A phenylalanine on one helix of the target, the DUF2383 domain-containing protein from Clostridium senegalense, lay at the heart of the site covered by a 71-residue minibinder. All structures and binding outcomes described here were computed rather than measured.

Target: MNTRNNNDFVNELNDFLKGLYMGIDSFDSYIKKAENLDVKHAFLNIQNDYKTQAQWFSNKIQSIGGTPSYSVGIIGKASELFNEFKNEITIHSTQDLLEEVYNACNIGYTMTEKHFNECNSLDKDTINKINSMLIDYKNHLDIIKSLSTGNY

Starting binder: SAREERKRQVIRALKRFLRRLLEELEENGSEEAEEIENVAFMAYEQYLQVVGDEEDEEVERLYEEVIRRAQ

Co-folded model of the target and the binder:
Amino acid sequence: MNTRNNNDFVNELNDFLKGLYMGIDSFDSYIKKAENLDVKHAFLNIQNDYKTQAQWFSNKIQSIGGTPSYSVGIIGKASELFNEFKNEITIHSTQDLLEEVYNACNIGYTMTEKHFNECNSLDKDTINKINSMLIDYKNHLDIIKSLSTGNY
Amino acid sequence: SAREERKRQVIRALKRFLRRLLEELEENGSEEAEEIENVAFMAYEQYLQVVGDEEDEEVERLYEEVIRRAQ
């Protein structure tokens, strides 16, 4: 792998890693809001999957001499304003929370798939890892949908 | 009713948010246009979930203006 391809590879890996940090940070809030223990446990398991995936990407980046990102980085003004909007309209029921989390996970899935399709520098084990992540993300959506049929 | 109060809260919050996005478009042009379009769409979808078929005329005008200017 030449130096130009290695830099592109590291940048592509870091884009996945930053997305995972965004998911982990979002789930901190969802876990605190979850009053039902089954819902909270499911959210903890999903967040743990993100943490395991983030560790894999961080280790992969280090193994090829890159510098892994350590946080979501600086968010743009539009995203900051959106967070303020969401906080202002906070949803209080368990059903509303599950709908919010489902939408967020679905956005995470579609953005991960889009980024994956745009990558040009990935090696085989990274491709395999991302495919397993996409399967995990579909399972997360199924879990959240199943929880939405519960009585709360 | 609590449902009507929630609709008013979401409408007020969304109007404020959309006006702030229009200010960003005026100040920064197309620099964040794609992000602005994405977050405007997400906020608009959440608003529709709350108001259903009782759409607010000013929200509709503001949203269309944000989308138009983000192009």

That residue, target Phe85, met binder Ala13, Leu14, Phe17 and Ala43. Each trial made replacements in the reference, meaning the best binder so far.

## Trial 1

Ile36 to Val, Glu54 to Asp and Ile67 to Met came first. Of the old residues, only Ile36 reached the target, grazing Ala78. No net effect on binding was predicted, and the reference stayed. Val36 still grazed Ala78, so the interface had hardly changed.

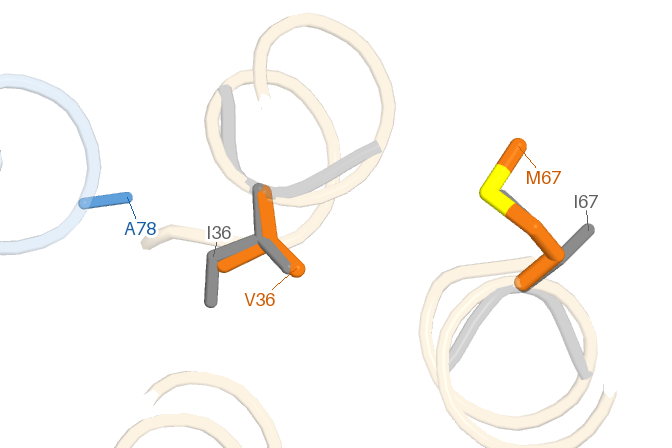
Ile36 to Val and Ile67 to Met are shown with target Ala78, with old side chains gray, new ones orange and target residues blue. Here and below, any dashes link polar atoms that lie close in one sampled model; the text goes by what most predictions agree on, which may be fewer bonds.

## Trial 2

Glu24 to Tyr, Val39 to Ala and Ala43 to Val altered residues lying against target Lys77, Ala78, Phe82 and Phe85. Once they were made, the predicted interaction was undermined. The variant could not be placed reliably, so its contacts offered no explanation.

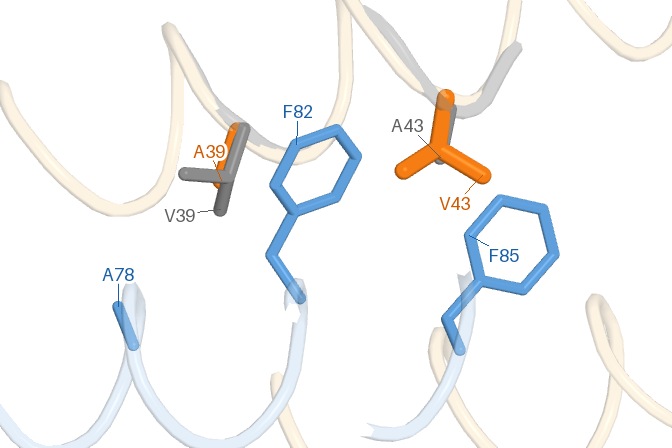
Ala43 to Val and Val39 to Ala are overlaid on the earlier pose, with target Ala78, Phe82 and Phe85.

## Trial 3

Ile36 to Val returned with Gln46 to Glu and Gln49 to Tyr. Ile36 had grazed target Ala78, Gln46 had skimmed Phe82, Phe85, Lys86 and Ile89, and Gln49 had no lasting partner. The target was predicted to be bound better, and this became the reference. Glu46 rested against target Phe85 and formed a salt bridge with Lys86. That charge pairing plausibly helped, though it was not tested alone.

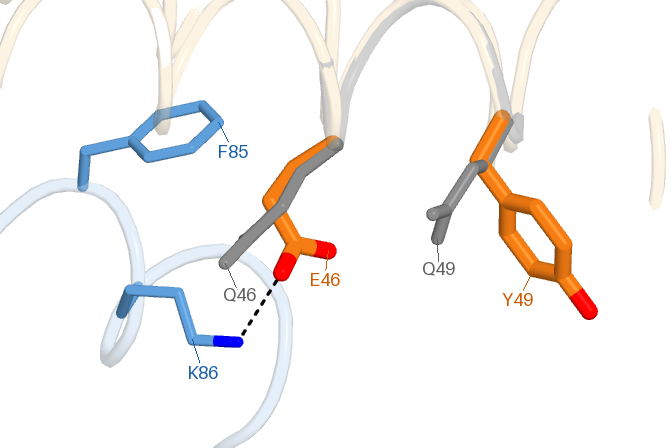
Gln46 to Glu and Gln49 to Tyr appear with target Phe85 and Lys86.

## Trial 4

Gln9 to Asn, Arg16 to Glu and Val39 to Glu came next. Gln9 had hydrogen-bonded to target Glu88's backbone, Arg16 had paired with its charge, and Val39 had met Ala78 and Phe82. Calculations indicated that the set strongly disfavored complex formation. The pose shifted and the salt bridge vanished. Placing acids near target Glu88 and against nonpolar Phe82 was probably costly.

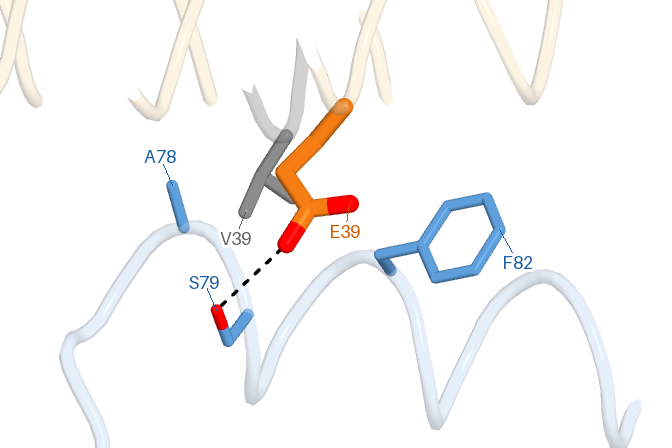
Val39 to Glu appears with target Ala78, Ser79 and Phe82.

## Trial 5

Phe17 to Leu and Leu21 to Phe reshaped the binder's first helix where it covered target Ala78, Leu81, Phe82 and Phe85. The change seemed to hurt predicted binding. Both positions kept their partners, but the pose moved and binder Glu46 left target Phe85, suggesting a poorer overall fit.

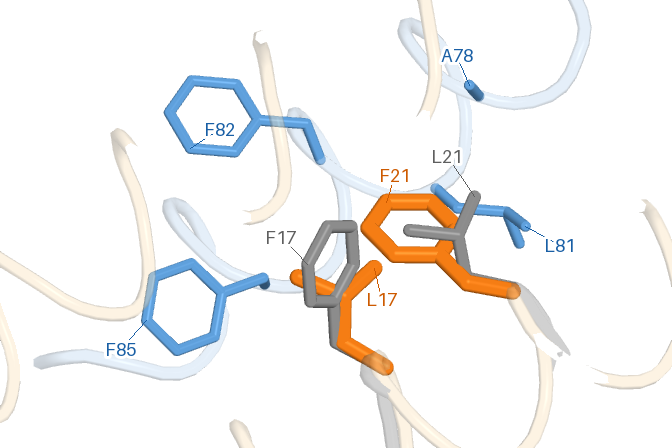
Phe17 to Leu and Leu21 to Phe appear with target Ala78, Leu81, Phe82 and Phe85.

## Trial 6

Gln9 to Glu and Arg16 to Lys altered partners of target Glu88, while Asn38 to Asp altered an unengaged position. At a glance, the set seemed to help modelled binding, and it became the reference. Lys16 preserved the salt bridge, Glu9 met target Ile89 and hydrogen-bonded to His92, and Asp38 remained free. Adding contacts while keeping the charge pair may explain the gain.

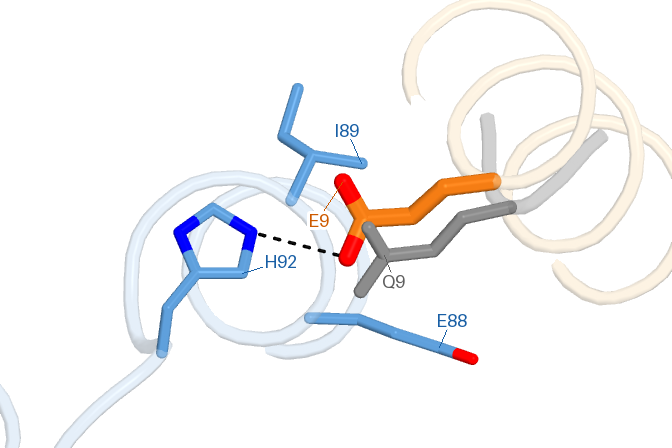
Gln9 to Glu appears with target Glu88, Ile89 and His92.

## Trial 7

The binder's second helix was changed by Glu35 to Asp, beside target Ile75, and Ala43 to Gly, against Phe82 and Phe85. No net effect on predicted binding followed, and the reference stood. Gly43 only brushed the rings, a loss perhaps offset by binder Asn28 settling on target Ile74.

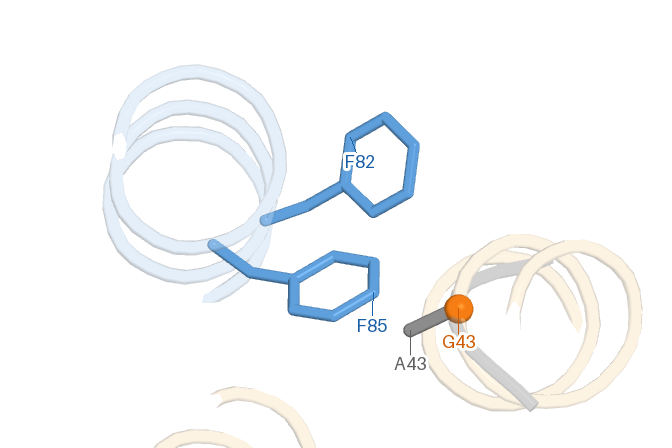
Ala43 to Gly appears with target Phe82 and Phe85.

## Trial 8

Ala43 to Gly, at the same rings, was paired with Val36 to Ile, which rested on target Ile74 in the reference. With both made, the modelled interaction weakened. Ile36 merely grazed target Ala78, and Gly43 again made little contact. Loosening both spots may have cost more than loosening either.

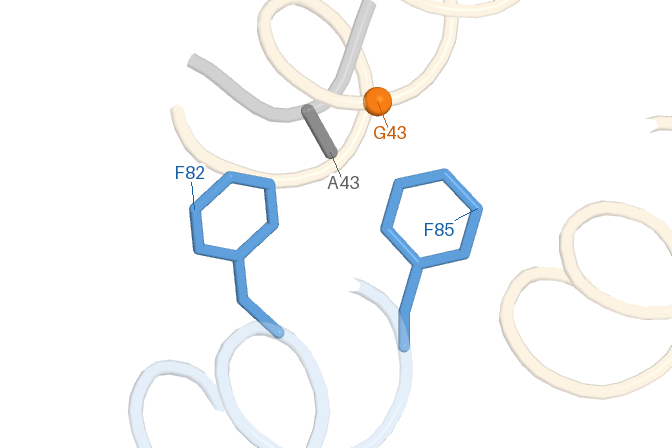
Ala43 to Gly is drawn beside target Phe82 and Phe85.

## Trial 9

Phe17 to Leu came with Asn28 to Gly. Phe17 had covered target Leu81, Phe82 and Phe85, and Asn28 had brushed Ile74. The target was expected to be bound worse than by the reference. In a shifted pose, Leu17 lost target Phe82 and binder Arg6 lost target Ile89. Flexible glycine may also have loosened the helix.

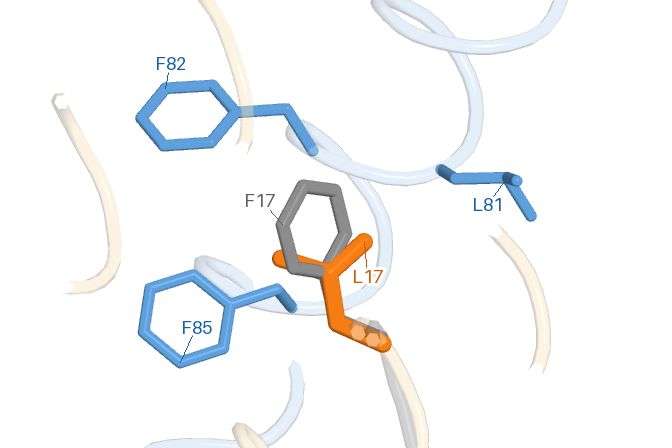
Phe17 to Leu appears with target Leu81, Phe82 and Phe85.

## Trial 10

Arg6 to Ile removed a hydrogen-bond donor to target Ile89's backbone, and Ala43 to Ile added bulk at Phe82 and Phe85. Calculations indicated that the pair was roughly neutral toward complex formation, and it was not kept. Ile6 still touched target Ile89, while Ile43 met Ser79 and Phe82. The binder sat differently, perhaps to accommodate the bulk.

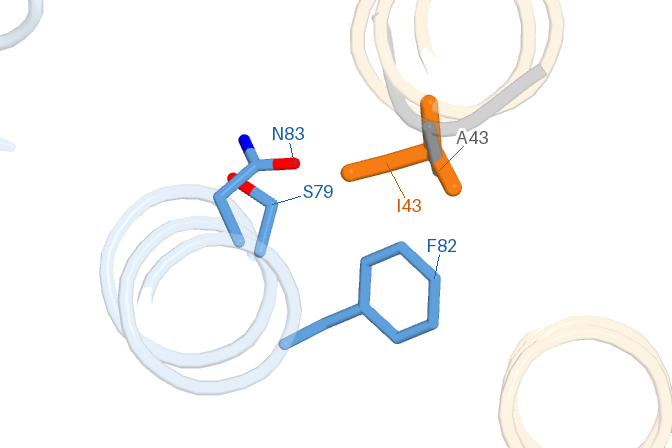
Ala43 to Ile appears with target Ser79, Phe82 and Asn83.

## Trial 11

Phe17 to Leu, over target Leu81, Phe82 and Phe85, was combined with Glu45 to Leu, at a second-helix position without a stable partner. The change seemed to help predicted binding greatly, and this became the reference.

The pose shifted, and Leu45 lay against target Ile107 and Thr110. Binder Arg6 formed a salt bridge with target Glu99, and binder Glu9 hydrogen-bonded to target Thr90. Since Leu17 had featured in earlier setbacks, the nonpolar contact at 45 was the likelier cause, although it was never isolated.

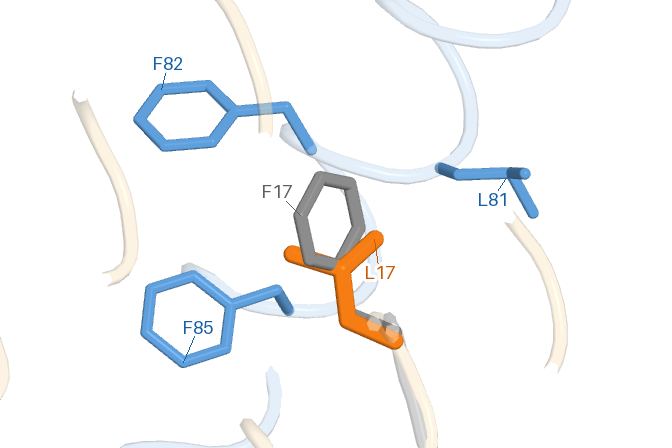
Phe17 to Leu is drawn beside target Leu81, Phe82 and Phe85.

## Trial 12

Arg6 to Thr, Ala13 to Trp and Val36 to Tyr followed. Arg6 had paired with target Glu99, Ala13 had met Phe85 and Glu88, and Val36 had grazed Ala78. In short, the set seemed to hurt computed binding badly. Thr6 lost the salt bridge, and Trp13 spread over target Phe85, Lys86 and Ile89, possibly crowding a close approach between the helices.

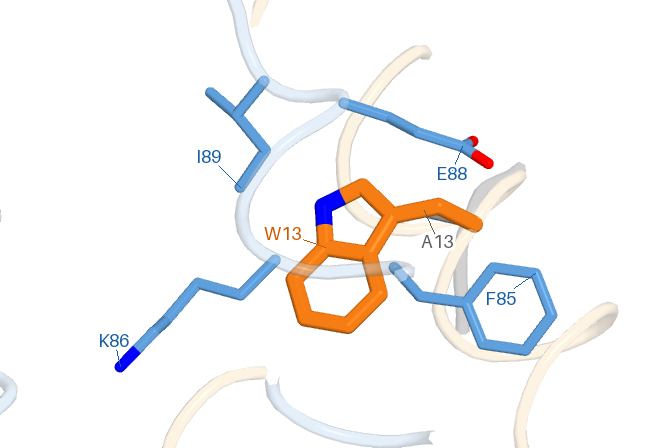
Ala13 to Trp appears with target Phe85, Lys86, Glu88 and Ile89.

## Trial 13

The binder was changed by Glu9 to Ile and Asp38 to His. Glu9 had bonded to target Thr90, while Asp38 by now touched Met111, paired with Lys114 and hydrogen-bonded to His115. Severe impairment of predicted binding followed. Ile9 only skimmed target Glu88 and Ile89, and His38 found no partner. The lost polar anchors were probably responsible.

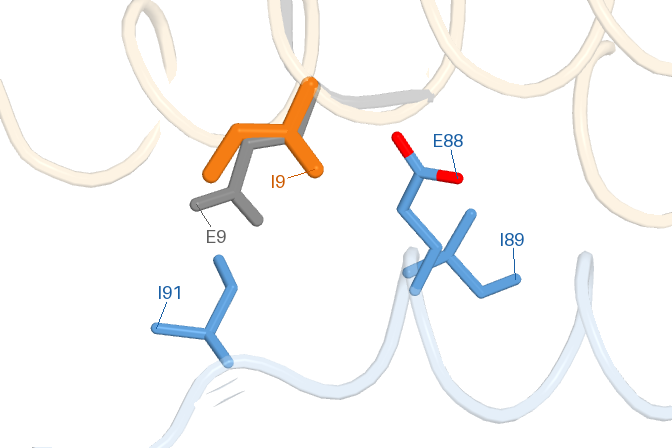
Glu9 to Ile appears with target Glu88, Ile89 and Ile91.

## Trial 14

Leu21 to Pro, Glu34 to Ser and Met42 to Leu came together. Leu21 had touched target Ala78, Glu34 had sat near the similarly charged Asp15, and Met42 had spanned Met22, Phe82, Ile107 and Met111. Once these were made, the predicted interaction was greatly undermined. The pose moved, Pro21 lost contact, and Leu42 kept only target Met22 and Met111. Proline probably distorted the first helix too.

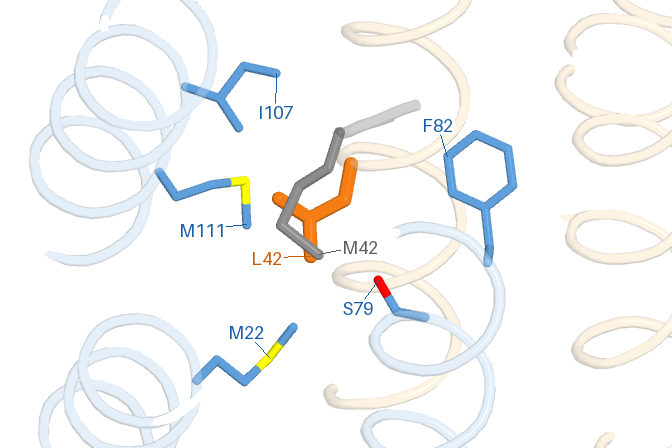
Met42 to Leu appears with target Met22, Ser79, Phe82, Ile107 and Met111.

## Trial 15

Leu14 to Ala, Arg20 to Lys and Phe41 to Glu were tried. Leu14 had met target Phe85, Arg20 had engaged Leu81 and Glu84, and Phe41 had covered Thr110, Met111 and Lys114. The target was predicted to be bound about as well as by the reference, which stayed. Ala14 made little contact, but Lys20 kept its salt bridge to target Glu84 and Glu41 gained one to Lys114, perhaps compensating.

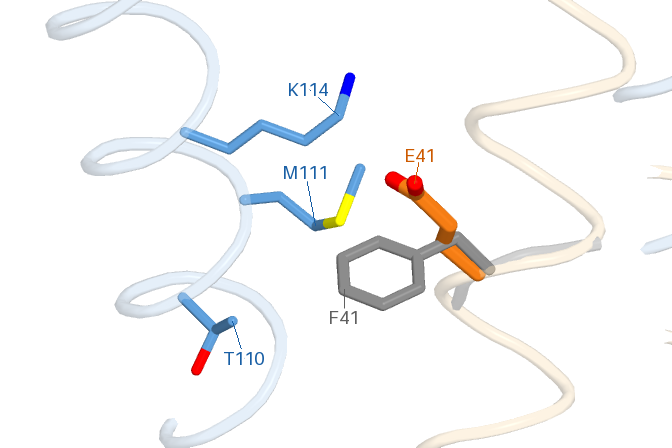
Phe41 to Glu appears with target Thr110, Met111 and Lys114.

## Trial 16

Asp38 to Tyr altered the partner of target Met111, Lys114 and His115, and Met42 to Leu that of Met22, Phe82, Ile107 and Met111. Calculations indicated that the pair strongly disfavored complex formation. Tyr38 touched target Met22 and Met111 but formed neither polar bond, and Leu42 missed Ile107. Either loss could have mattered.

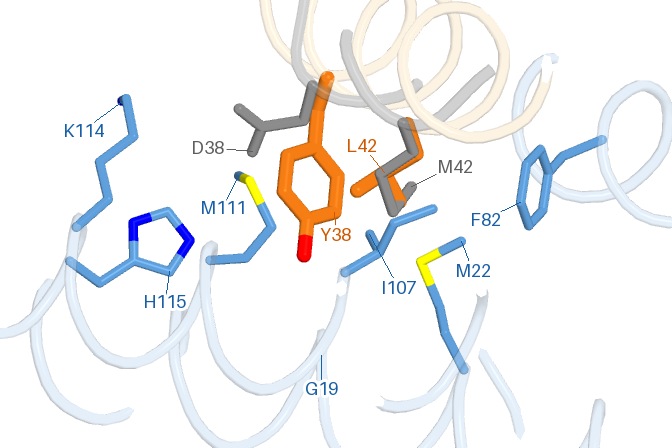
Met42 to Leu and Asp38 to Tyr appear with target Met22, Phe82, Ile107, Met111, Lys114 and His115.

## What the target wants

The best design came from trial 11 and was predicted to bind far better than the start. It carried Glu9, Lys16, Leu17, Val36, Asp38, Leu45, Glu46 and Tyr49.

Final binder: SAREERKREVIRALKKLLRRLLEELEENGSEEAEEVEDVAFMAYLEYLYVVGDEEDEEVERLYEEVIRRAQ

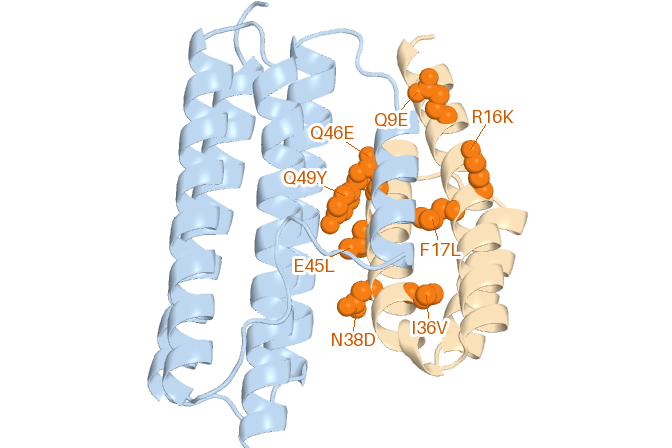
The final complex shows the target in pale blue and the binder in pale orange, with side chains that differ from the start as orange spheres.

The predictions favored a nonpolar core, with binder Ala13, Leu17 and Val39 over target Leu81, Phe82 and Phe85, and flexible Met42 and Leu45 reaching target Ile107. Around it they favored complementary polar groups: bases at binder positions 6 and 16 for target Glu99 and Glu88, and acids at 9 and 38 for target Thr90 and Lys114. Binder positions 14, 20 and 41 appeared more tolerant.

They disfavored designs with acids at 16 and 39, tryptophan at 13, proline at 21, rings at 38 or leucine at 42. Because replacements always came in groups, each preference remains an inference.